Designing a nanobody against a Pontibacter cupredoxin domain

How can a small protein grip a row of strands that mixes greasy side chains, charges and backbone hydrogen-bonding groups? It has to cover the nonpolar patches while finding partners for the polar groups it buries. That is the problem posed by this cupredoxin domain-containing protein from Pontibacter. All structures and outcomes here come from computation, with none measured by experiment.

Target sequence: MKNTLLLLCCLTLLNGLLPSFGSSSLGSHRVEIVQMRFQPAELSVKKGDTVVFVNKDVVTHNVTEESGKSWKSPALASGESWIVVVSRTSDYYCSFHPMMKGKILIE

Starting nanobody: QVQLQESGGGLVQAGGSLRLSCAASGSLGDKVFWTWYRQAPGKQREWVATMDYRNVALYASSVEGRFTLSRDNAKNTVYLQMNSLKPEDTAVYYCNLQQGNTQYWGQGTQVTVSS

Co-folded model of the target and the binder:
Amino acid sequence: MKNTLLLLCCLTLLNGLLPSFGSSSLGSHRVEIVQMRFQPAELSVKKGDTVVFVNKDVVTHNVTEESGKSWKSPALASGESWIVVVSRTSDYYCSFHPMMKGKILIE
Amino acid sequence: QVQLQESGGGLVQAGGSLRLSCAASGSLGDKVFWTWYRQAPGKQREWVATMDYRNVALYASSVEGRFTLSRDNAKNTVYLQMNSLKPEDTAVYYCNLQQGNTQYWGQGTQVTVSS
């Protein structure tokens, strides 16, 4: 069944409420790097959850936590991934392409 | 220093199954992450699956439902059970382990699925 949940098009009149799919219920989440963007660009997780960044672009990227620099990946070639355990709300970016930004929110 | 050794690759007919193993030697800490990648000739490396330190697994959509990660902590070994294999699963499969900011790579094991 689609959460048709899906046809929600503009239904979510509870005003932009996006359905949360079960990916976060297991405590591990994927962020893809594609077309010079992080997808999703904003991700809500629980404290201690894992985020796996997967580079699906043809060019090299990284992921760098902005303020405390509590985590910074090495350069990730196409197809490579890097994993972080998230303990606080974090803004991050690709240091090779600083306009590429993402956010992880702790619920 | 961590060293990884993959095993379990081979030739199998479409629809068949294989189980890959990746054994780590050396000191492992509490928070380690196991990842399988694969690379077919002439193609980009593809992320296949990751098991986090709490034994929660994520899979690429191309393998979800067919591949299963598991591990044996006593042996510092992770397994990739591959069922319902398809010719497009043919690749060299690489094991990767991340500990902190450091990643370790195995040398790969060939999986060939004949049609």

Residues are numbered sequentially along each chain, without an antibody numbering scheme. The starting model engages the target through the nanobody's framework and all three variable loops, CDR1 to CDR3. Each candidate is made from the incumbent, the best design so far, and compared with it.

1. What happens with lysine in place of Asp52 and proline in place of Val56, both in CDR2? Prediction: the pair is highly damaging. Asp52 hydrogen-bonds to the target's Thr50, whereas the longer, positive lysine rests on target Val85. Proline keeps valine's contact with target Leu26, but the binder's Arg54 loses its bond to the backbone of target Gly27. New contacts from binder Asn55 evidently do not compensate, and neither substitution can be blamed alone.

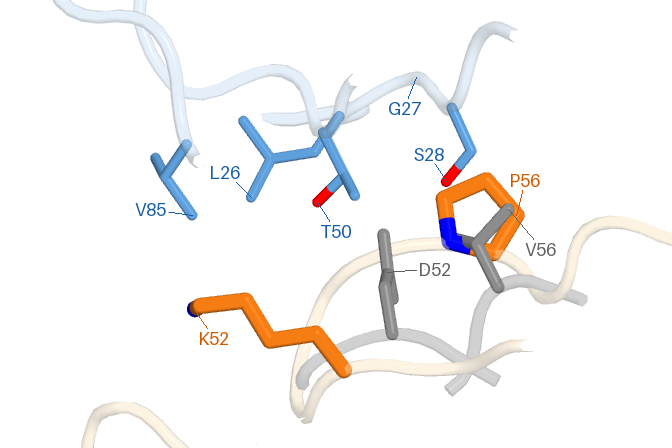
Lysine at 52 and proline at 56 (orange) with the old side chains (gray), near target Leu26, Gly27, Ser28, Thr50 and Val85 (blue). Only one of the repeated predictions is pictured each time, with dashes for its possible hydrogen bonds; a bond that most other predictions lack is treated as absent in the text.

2. How does threonine fare in place of Ala57, in CDR2? Prediction: it stabilizes the complex and becomes the incumbent. Alanine has no consistent partner, while Thr57 hydrogen-bonds through its backbone to target Ser28. Binder Arg54 also gains contact with target Val85, although a few contacts elsewhere fade. Because the new bond uses the main chain, threonine may help by favoring an extended backbone shape.

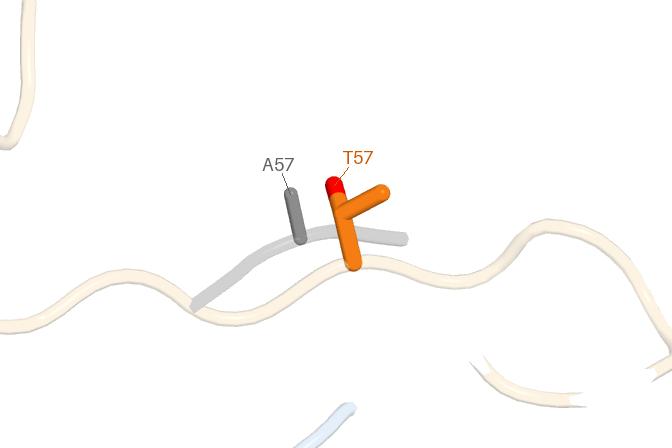
Threonine in place of the binder's Ala57.

3. What follows from glycine in place of Phe33, in CDR1? Prediction: the complex is severely destabilized. The phenyl ring lies against target Ile83 and Val85, and with glycine no reliable binding arrangement emerges. In this incumbent, losing the ring may uncover the nonpolar patch or loosen the loop.

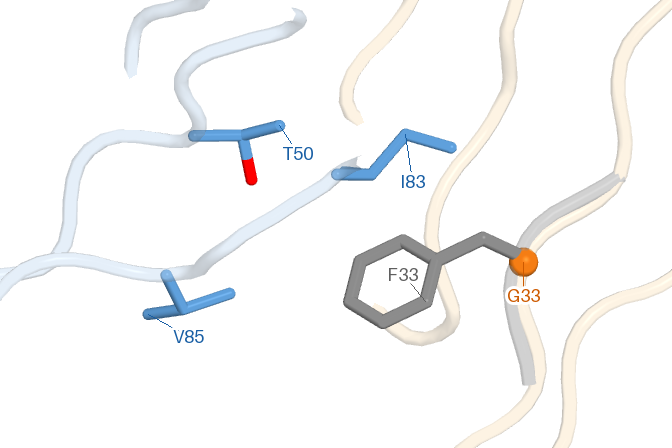
Glycine in place of Phe33, overlaid beside target Thr50, Ile83 and Val85.

4. Consider glutamate in place of Asp52, in CDR2, and leucine in place of Tyr59, at that loop's end: what results? Prediction: this is very damaging. The aspartate bonds to target Thr50, and the tyrosine only grazes target Arg30. The candidate docks differently, with Glu52 at target Val59 and Thr60 and the backbone of Leu59 bonded to target Gln35. Keeping the negative charge does not preserve the interface here, though either substitution could be responsible.

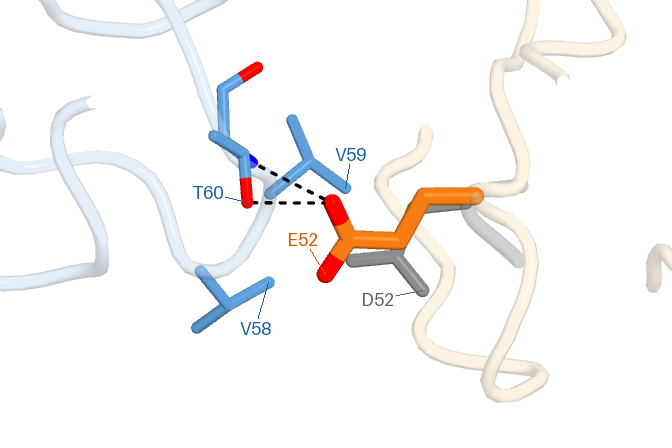
Glutamate in place of Asp52, overlaid beside target Val58, Val59 and Thr60.

5. What about isoleucine in place of Tyr53, in CDR2? Prediction: it strongly destabilizes the complex. Tyrosine leans on target Val85, but isoleucine finds no lasting contact, and binder Arg54 loses touch with that valine too. A shorter, branched side chain probably cannot reach where the flat ring does.

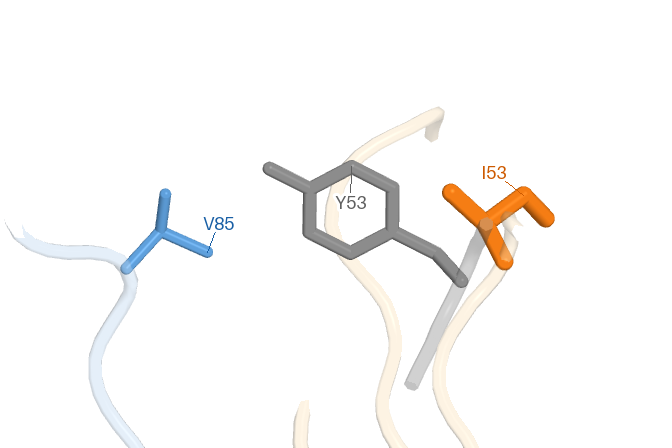
Isoleucine in place of Tyr53, near target Val85.

6. What is the effect of leucine in place of Phe33 (CDR1), lysine in place of Tyr59 (CDR2) and glutamine in place of Asn101 (CDR3)? Prediction: together they do severe damage. In the incumbent, Phe33 covers target Ile83 and Val85, Tyr59 skims target Arg30, and Asn101 brushes target Lys72, Pro74 and Trp82. The candidate has no dependable docked structure. A lysine near Arg30 might be repelled, but the three effects cannot be separated.

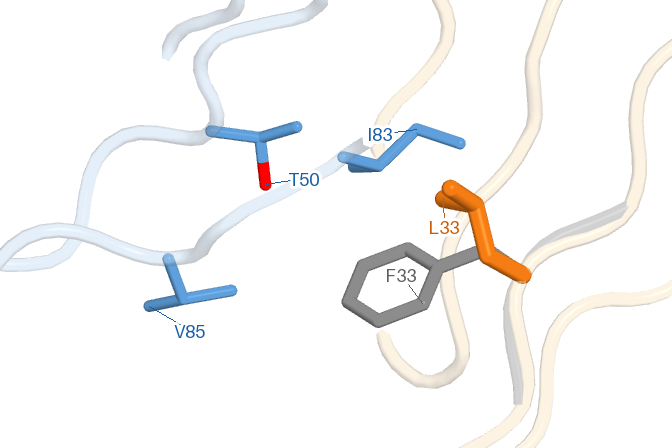
Leucine in place of Phe33, overlaid beside target Thr50, Ile83 and Val85.

7. Does valine in place of Gly100, in CDR3, change anything? Prediction: the substitution is damaging. Glycine lightly touches target Trp82, and valine makes no regular contact. So small a contact change explains little; perhaps the loop needs a bend that glycine adopts more easily.

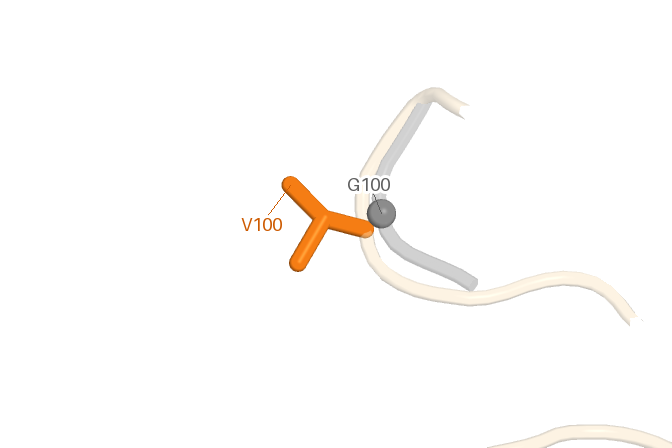
Valine in place of the binder's Gly100.

8. How does the complex respond to tryptophan in place of Tyr53, in CDR2? Prediction: it is destabilized, though less than with isoleucine. Both rings rest on target Val85, so the contacts do not account for the loss. The position may suit an aromatic ring while accommodating the larger indole less well.

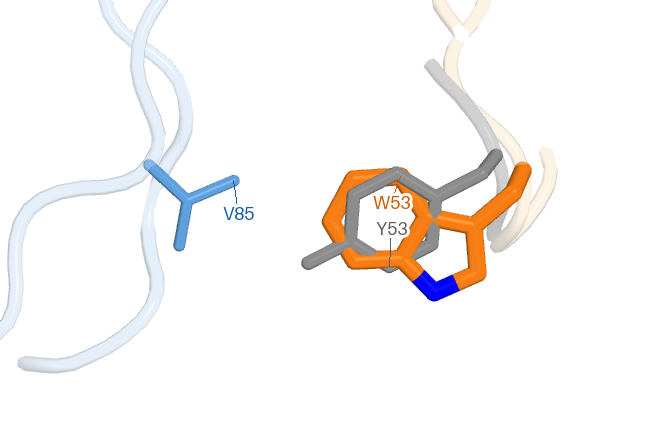
Tryptophan in place of Tyr53, near target Val85.

9. What comes of serine in place of Thr35, in CDR1, with tyrosine in place of Asn101, in CDR3? Prediction: the combination is damaging. Threonine grazes target Ser81 and Ile83, and serine only the latter. Tyr101 settles against target Lys72 but gives up asparagine's faint contacts with target Pro74 and Trp82. One firmer contact does not ensure a better interface.

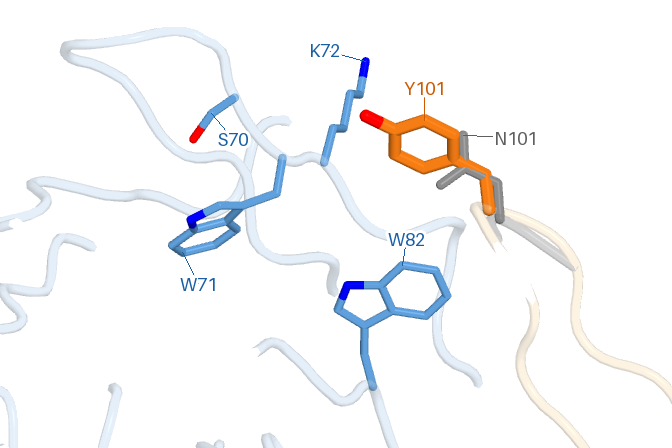
Tyrosine in place of Asn101, near target Ser70, Trp71, Lys72 and Trp82.

10. What does proline in place of Asp52 do to CDR2? Prediction: it greatly destabilizes the complex. Proline touches target Thr50, but its side chain cannot form aspartate's hydrogen bond. The binder shifts, and its Tyr37, Trp47 and Arg54 lose contacts with target Ser81, Val52 and Gly48, respectively. Together with the lysine and glutamate candidates, this suggests that a short hydrogen-bond acceptor helps position the loop.

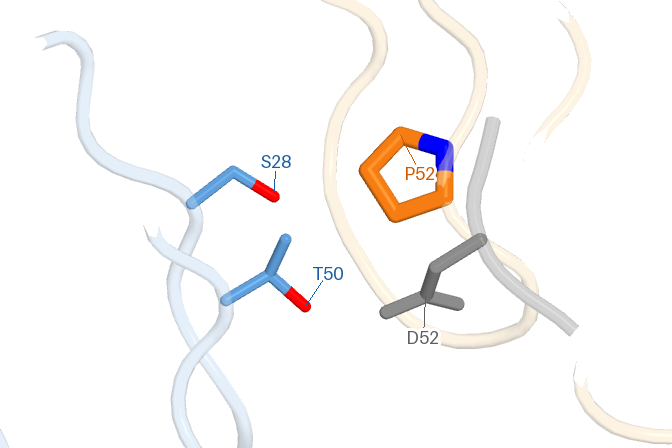
Proline in place of Asp52, near target Ser28 and Thr50.

11. What if proline stands in place of Arg54, in CDR2, and tyrosines in place of Gly100 and Asn101, in CDR3? Prediction: the set is severely damaging. Arginine lies against target Leu26 and Val85 and hydrogen-bonds to target Thr50 and the Gly48 backbone. Proline keeps none of this, and the binder adopts another orientation. Tyr100 has no stable partner and Tyr101 merely brushes target Lys72. Losing arginine is a plausible cause, but it is not isolated.

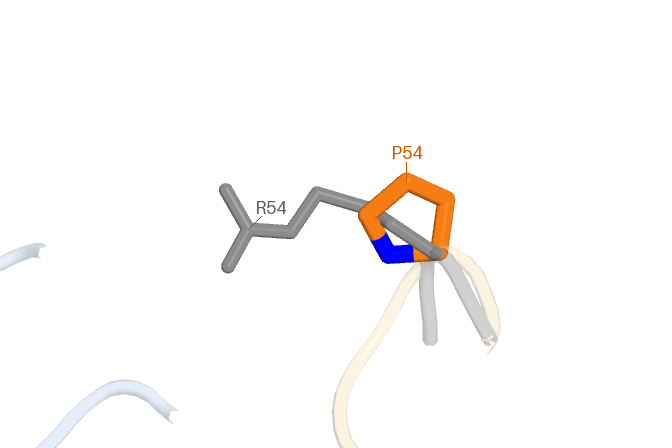
Proline in place of the binder's Arg54, in an overlay of the two designs.

12. How do histidine in place of Tyr53 and phenylalanine in place of Leu58, both in CDR2, work out? Prediction: they sharply destabilize the complex. Tyr53 meets target Val85, and Leu58 nestles among target Ser28, His29, Arg30 and Val52. The candidate yields no trustworthy arrangement. Histidine may be too polar for the valine, or phenylalanine too bulky for leucine's niche.

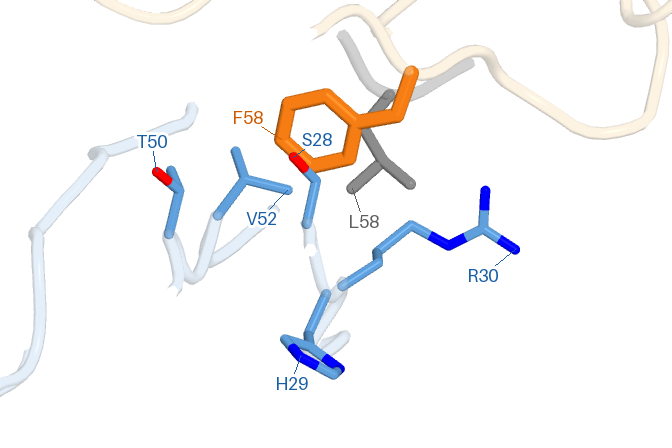
Phenylalanine in place of Leu58, near target Ser28, His29, Arg30, Thr50 and Val52.

13. What does serine in place of Thr35, in CDR1, do by itself? Prediction: it is damaging. The faint contact with target Ser81 again disappears. Binder Gln98 stops resting on target Trp82, although binder Asn101 gains a hydrogen bond there. Threonine's methyl group may support the surrounding packing, and its loss could explain the ninth candidate without any harm from Tyr101.

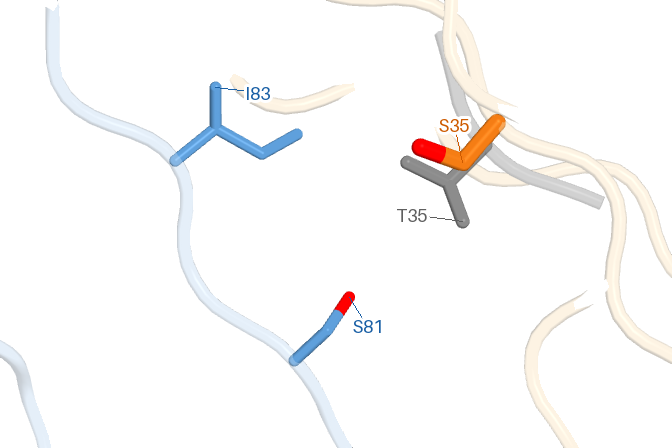
Serine in place of Thr35, near target Ser81 and Ile83.

14. What happens with phenylalanine in place of Arg54, in CDR2? Prediction: this single substitution is highly damaging. No credible docked structure remains. A ring might imitate arginine's nonpolar contacts with target Leu26 and Val85, but it cannot donate hydrogen bonds to target Gly48 and Thr50, which suggests that arginine's polar tip matters.

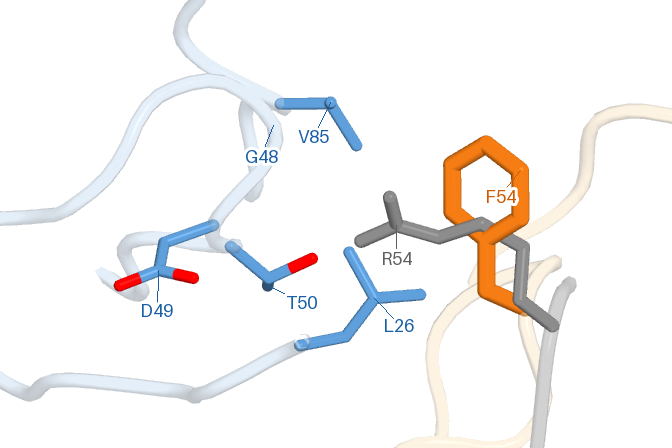
Phenylalanine in place of Arg54, overlaid beside target Leu26, Gly48, Asp49, Thr50 and Val85.

15. And lysine in place of Arg54, with phenylalanine in place of Tyr59, both in CDR2? Prediction: the complex is strongly destabilized. Lysine holds none of arginine's partners, and the light touch from position 59 to target Arg30 vanishes. The binder slips, breaking the bond from its Thr57 to target Ser28. Positive charge alone may not replace arginine's fan of hydrogen-bond donors, though the missing tyrosine hydroxyl could contribute.

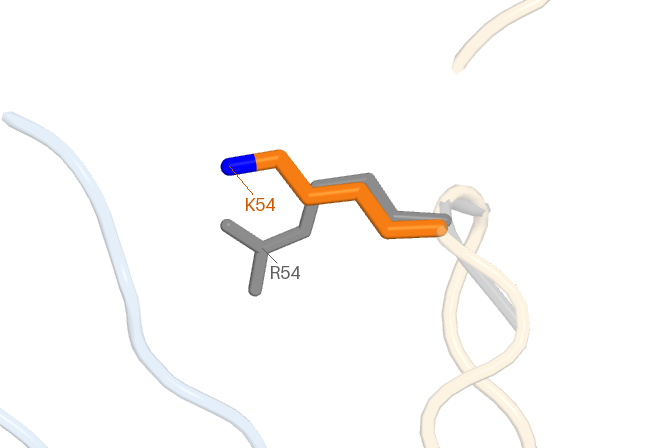
Lysine in place of the binder's Arg54, in an overlay of the two designs.

16. What results from leucine in place of Val32, in CDR1, and glycine in place of Asn55, in CDR2? Prediction: the pair is advantageous and gives a new incumbent. Neither position has a persistent target contact before or after. However, binder Asp52 and Tyr53 now pack against target Thr50, and binder Arg54 regains its bond to the target's Gly27 backbone, while some other packing is lost. The benefit seems indirect, perhaps because glycine eases the CDR2 turn, but neither substitution is tested alone.

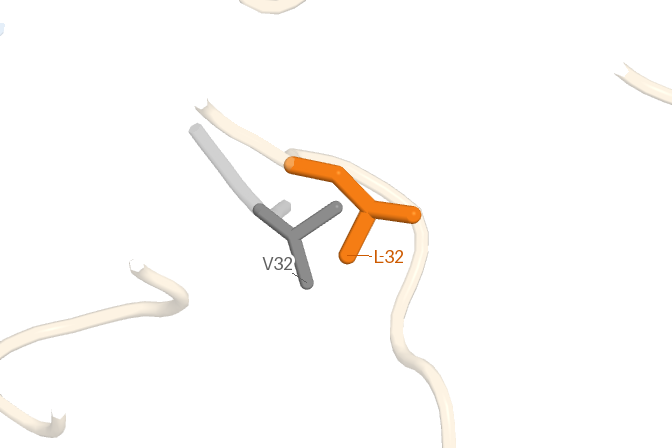
Leucine in place of the binder's Val32.

17. How does the design fare with alanine in place of Arg54, in CDR2, and leucine in place of Gly100, in CDR3? Prediction: the damage is large. The incumbent's arginine touches target Leu26, bonds to the backbones of target Gly27 and Gly48, and forms a salt bridge with target Asp49. Alanine reaches none of them, leucine loses glycine's slight contact with target Trp82, and the binder docks differently. Both substitutions may contribute.

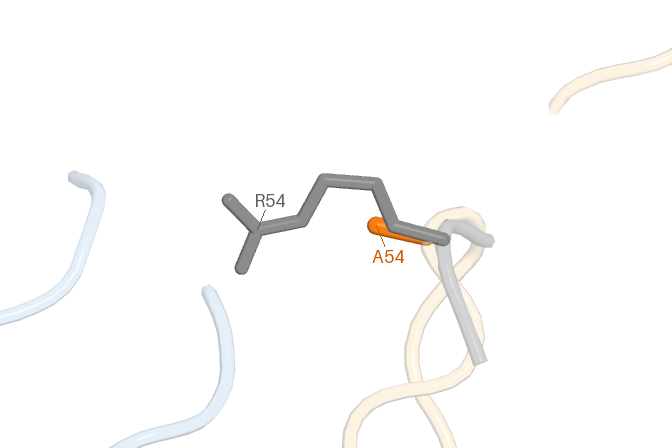
Alanine in place of the binder's Arg54, in an overlay of the two designs.

18. What about isoleucine in place of Lys31 and glycine in place of Phe33, in CDR1, with phenylalanine in place of Tyr53, in CDR2? Prediction: the trio stabilizes the complex and becomes the incumbent. Position 31 has no consistent target contact either way. Gly33 only grazes target Ile83, while Phe53 retains tyrosine's contacts with target Thr50 and Val85. Binder Tyr37 and Gln103 gain packing on target Ser81 and Trp82, respectively, and binder Asn101 loses a bond to target Lys72. Gly33 is very damaging in the third candidate, so its effect apparently depends on its neighbors. The contacts do not reveal which substitution helps.

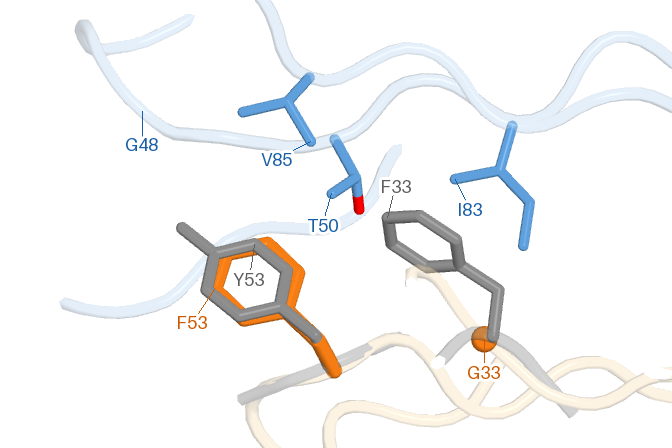
Phenylalanine in place of Tyr53 and glycine in place of Phe33, near target Gly48, Thr50, Ile83 and Val85.

This incumbent is the best design overall, carrying Ile31, Leu32, Gly33, Phe53, Gly55 and Thr57. It is predicted to form a far more stable complex than the starting nanobody, with a confidently modelled interface.

Final nanobody: QVQLQESGGGLVQAGGSLRLSCAASGSLGDILGWTWYRQAPGKQREWVATMDFRGVTLYASSVEGRFTLSRDNAKNTVYLQMNSLKPEDTAVYYCNLQQGNTQYWGQGTQVTVSS

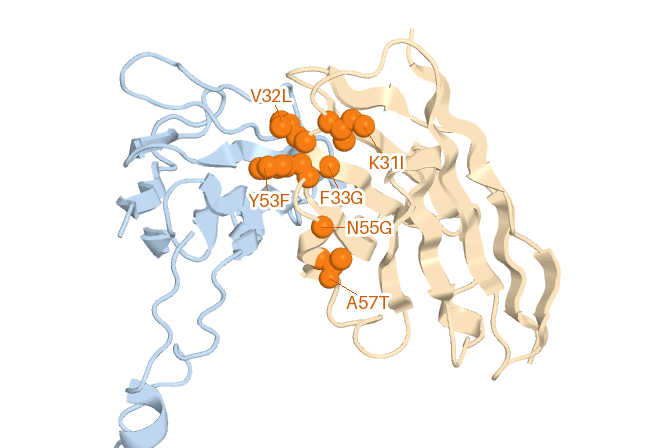
The final complex, with the target pale blue, the binder pale orange and side chains that differ from the start as orange spheres.

What, then, does this target want? The predictions favor a CDR2 with a short acceptor, Asp52, at target Thr50; a six-membered aromatic ring at 53 over target Val85; and Arg54 reaching target Asp49 and nearby backbone. They also favor threonine at binder positions 35 and 57 and glycine at 100. Nonpolar binder residues Trp47, Val56 and Leu58 cover the surface running from target Leu26 to Val54.

The modelled interface also rests on binder residues that no candidate alters. Tyr37 and Gln103 hydrogen-bond to target Ser81, Gln44 bonds to target Ser78, Arg45 pairs with target Glu80, Thr50 packs against target Val52 and Ile83, and Gln98 engages target Trp82 and Ile83.

The predictions disfavor replacing the binder's Asp52 or Arg54, even with like charges in the combinations tried, and putting isoleucine or tryptophan at 53. They support removing the ring at 33 only alongside the other changes in the final design.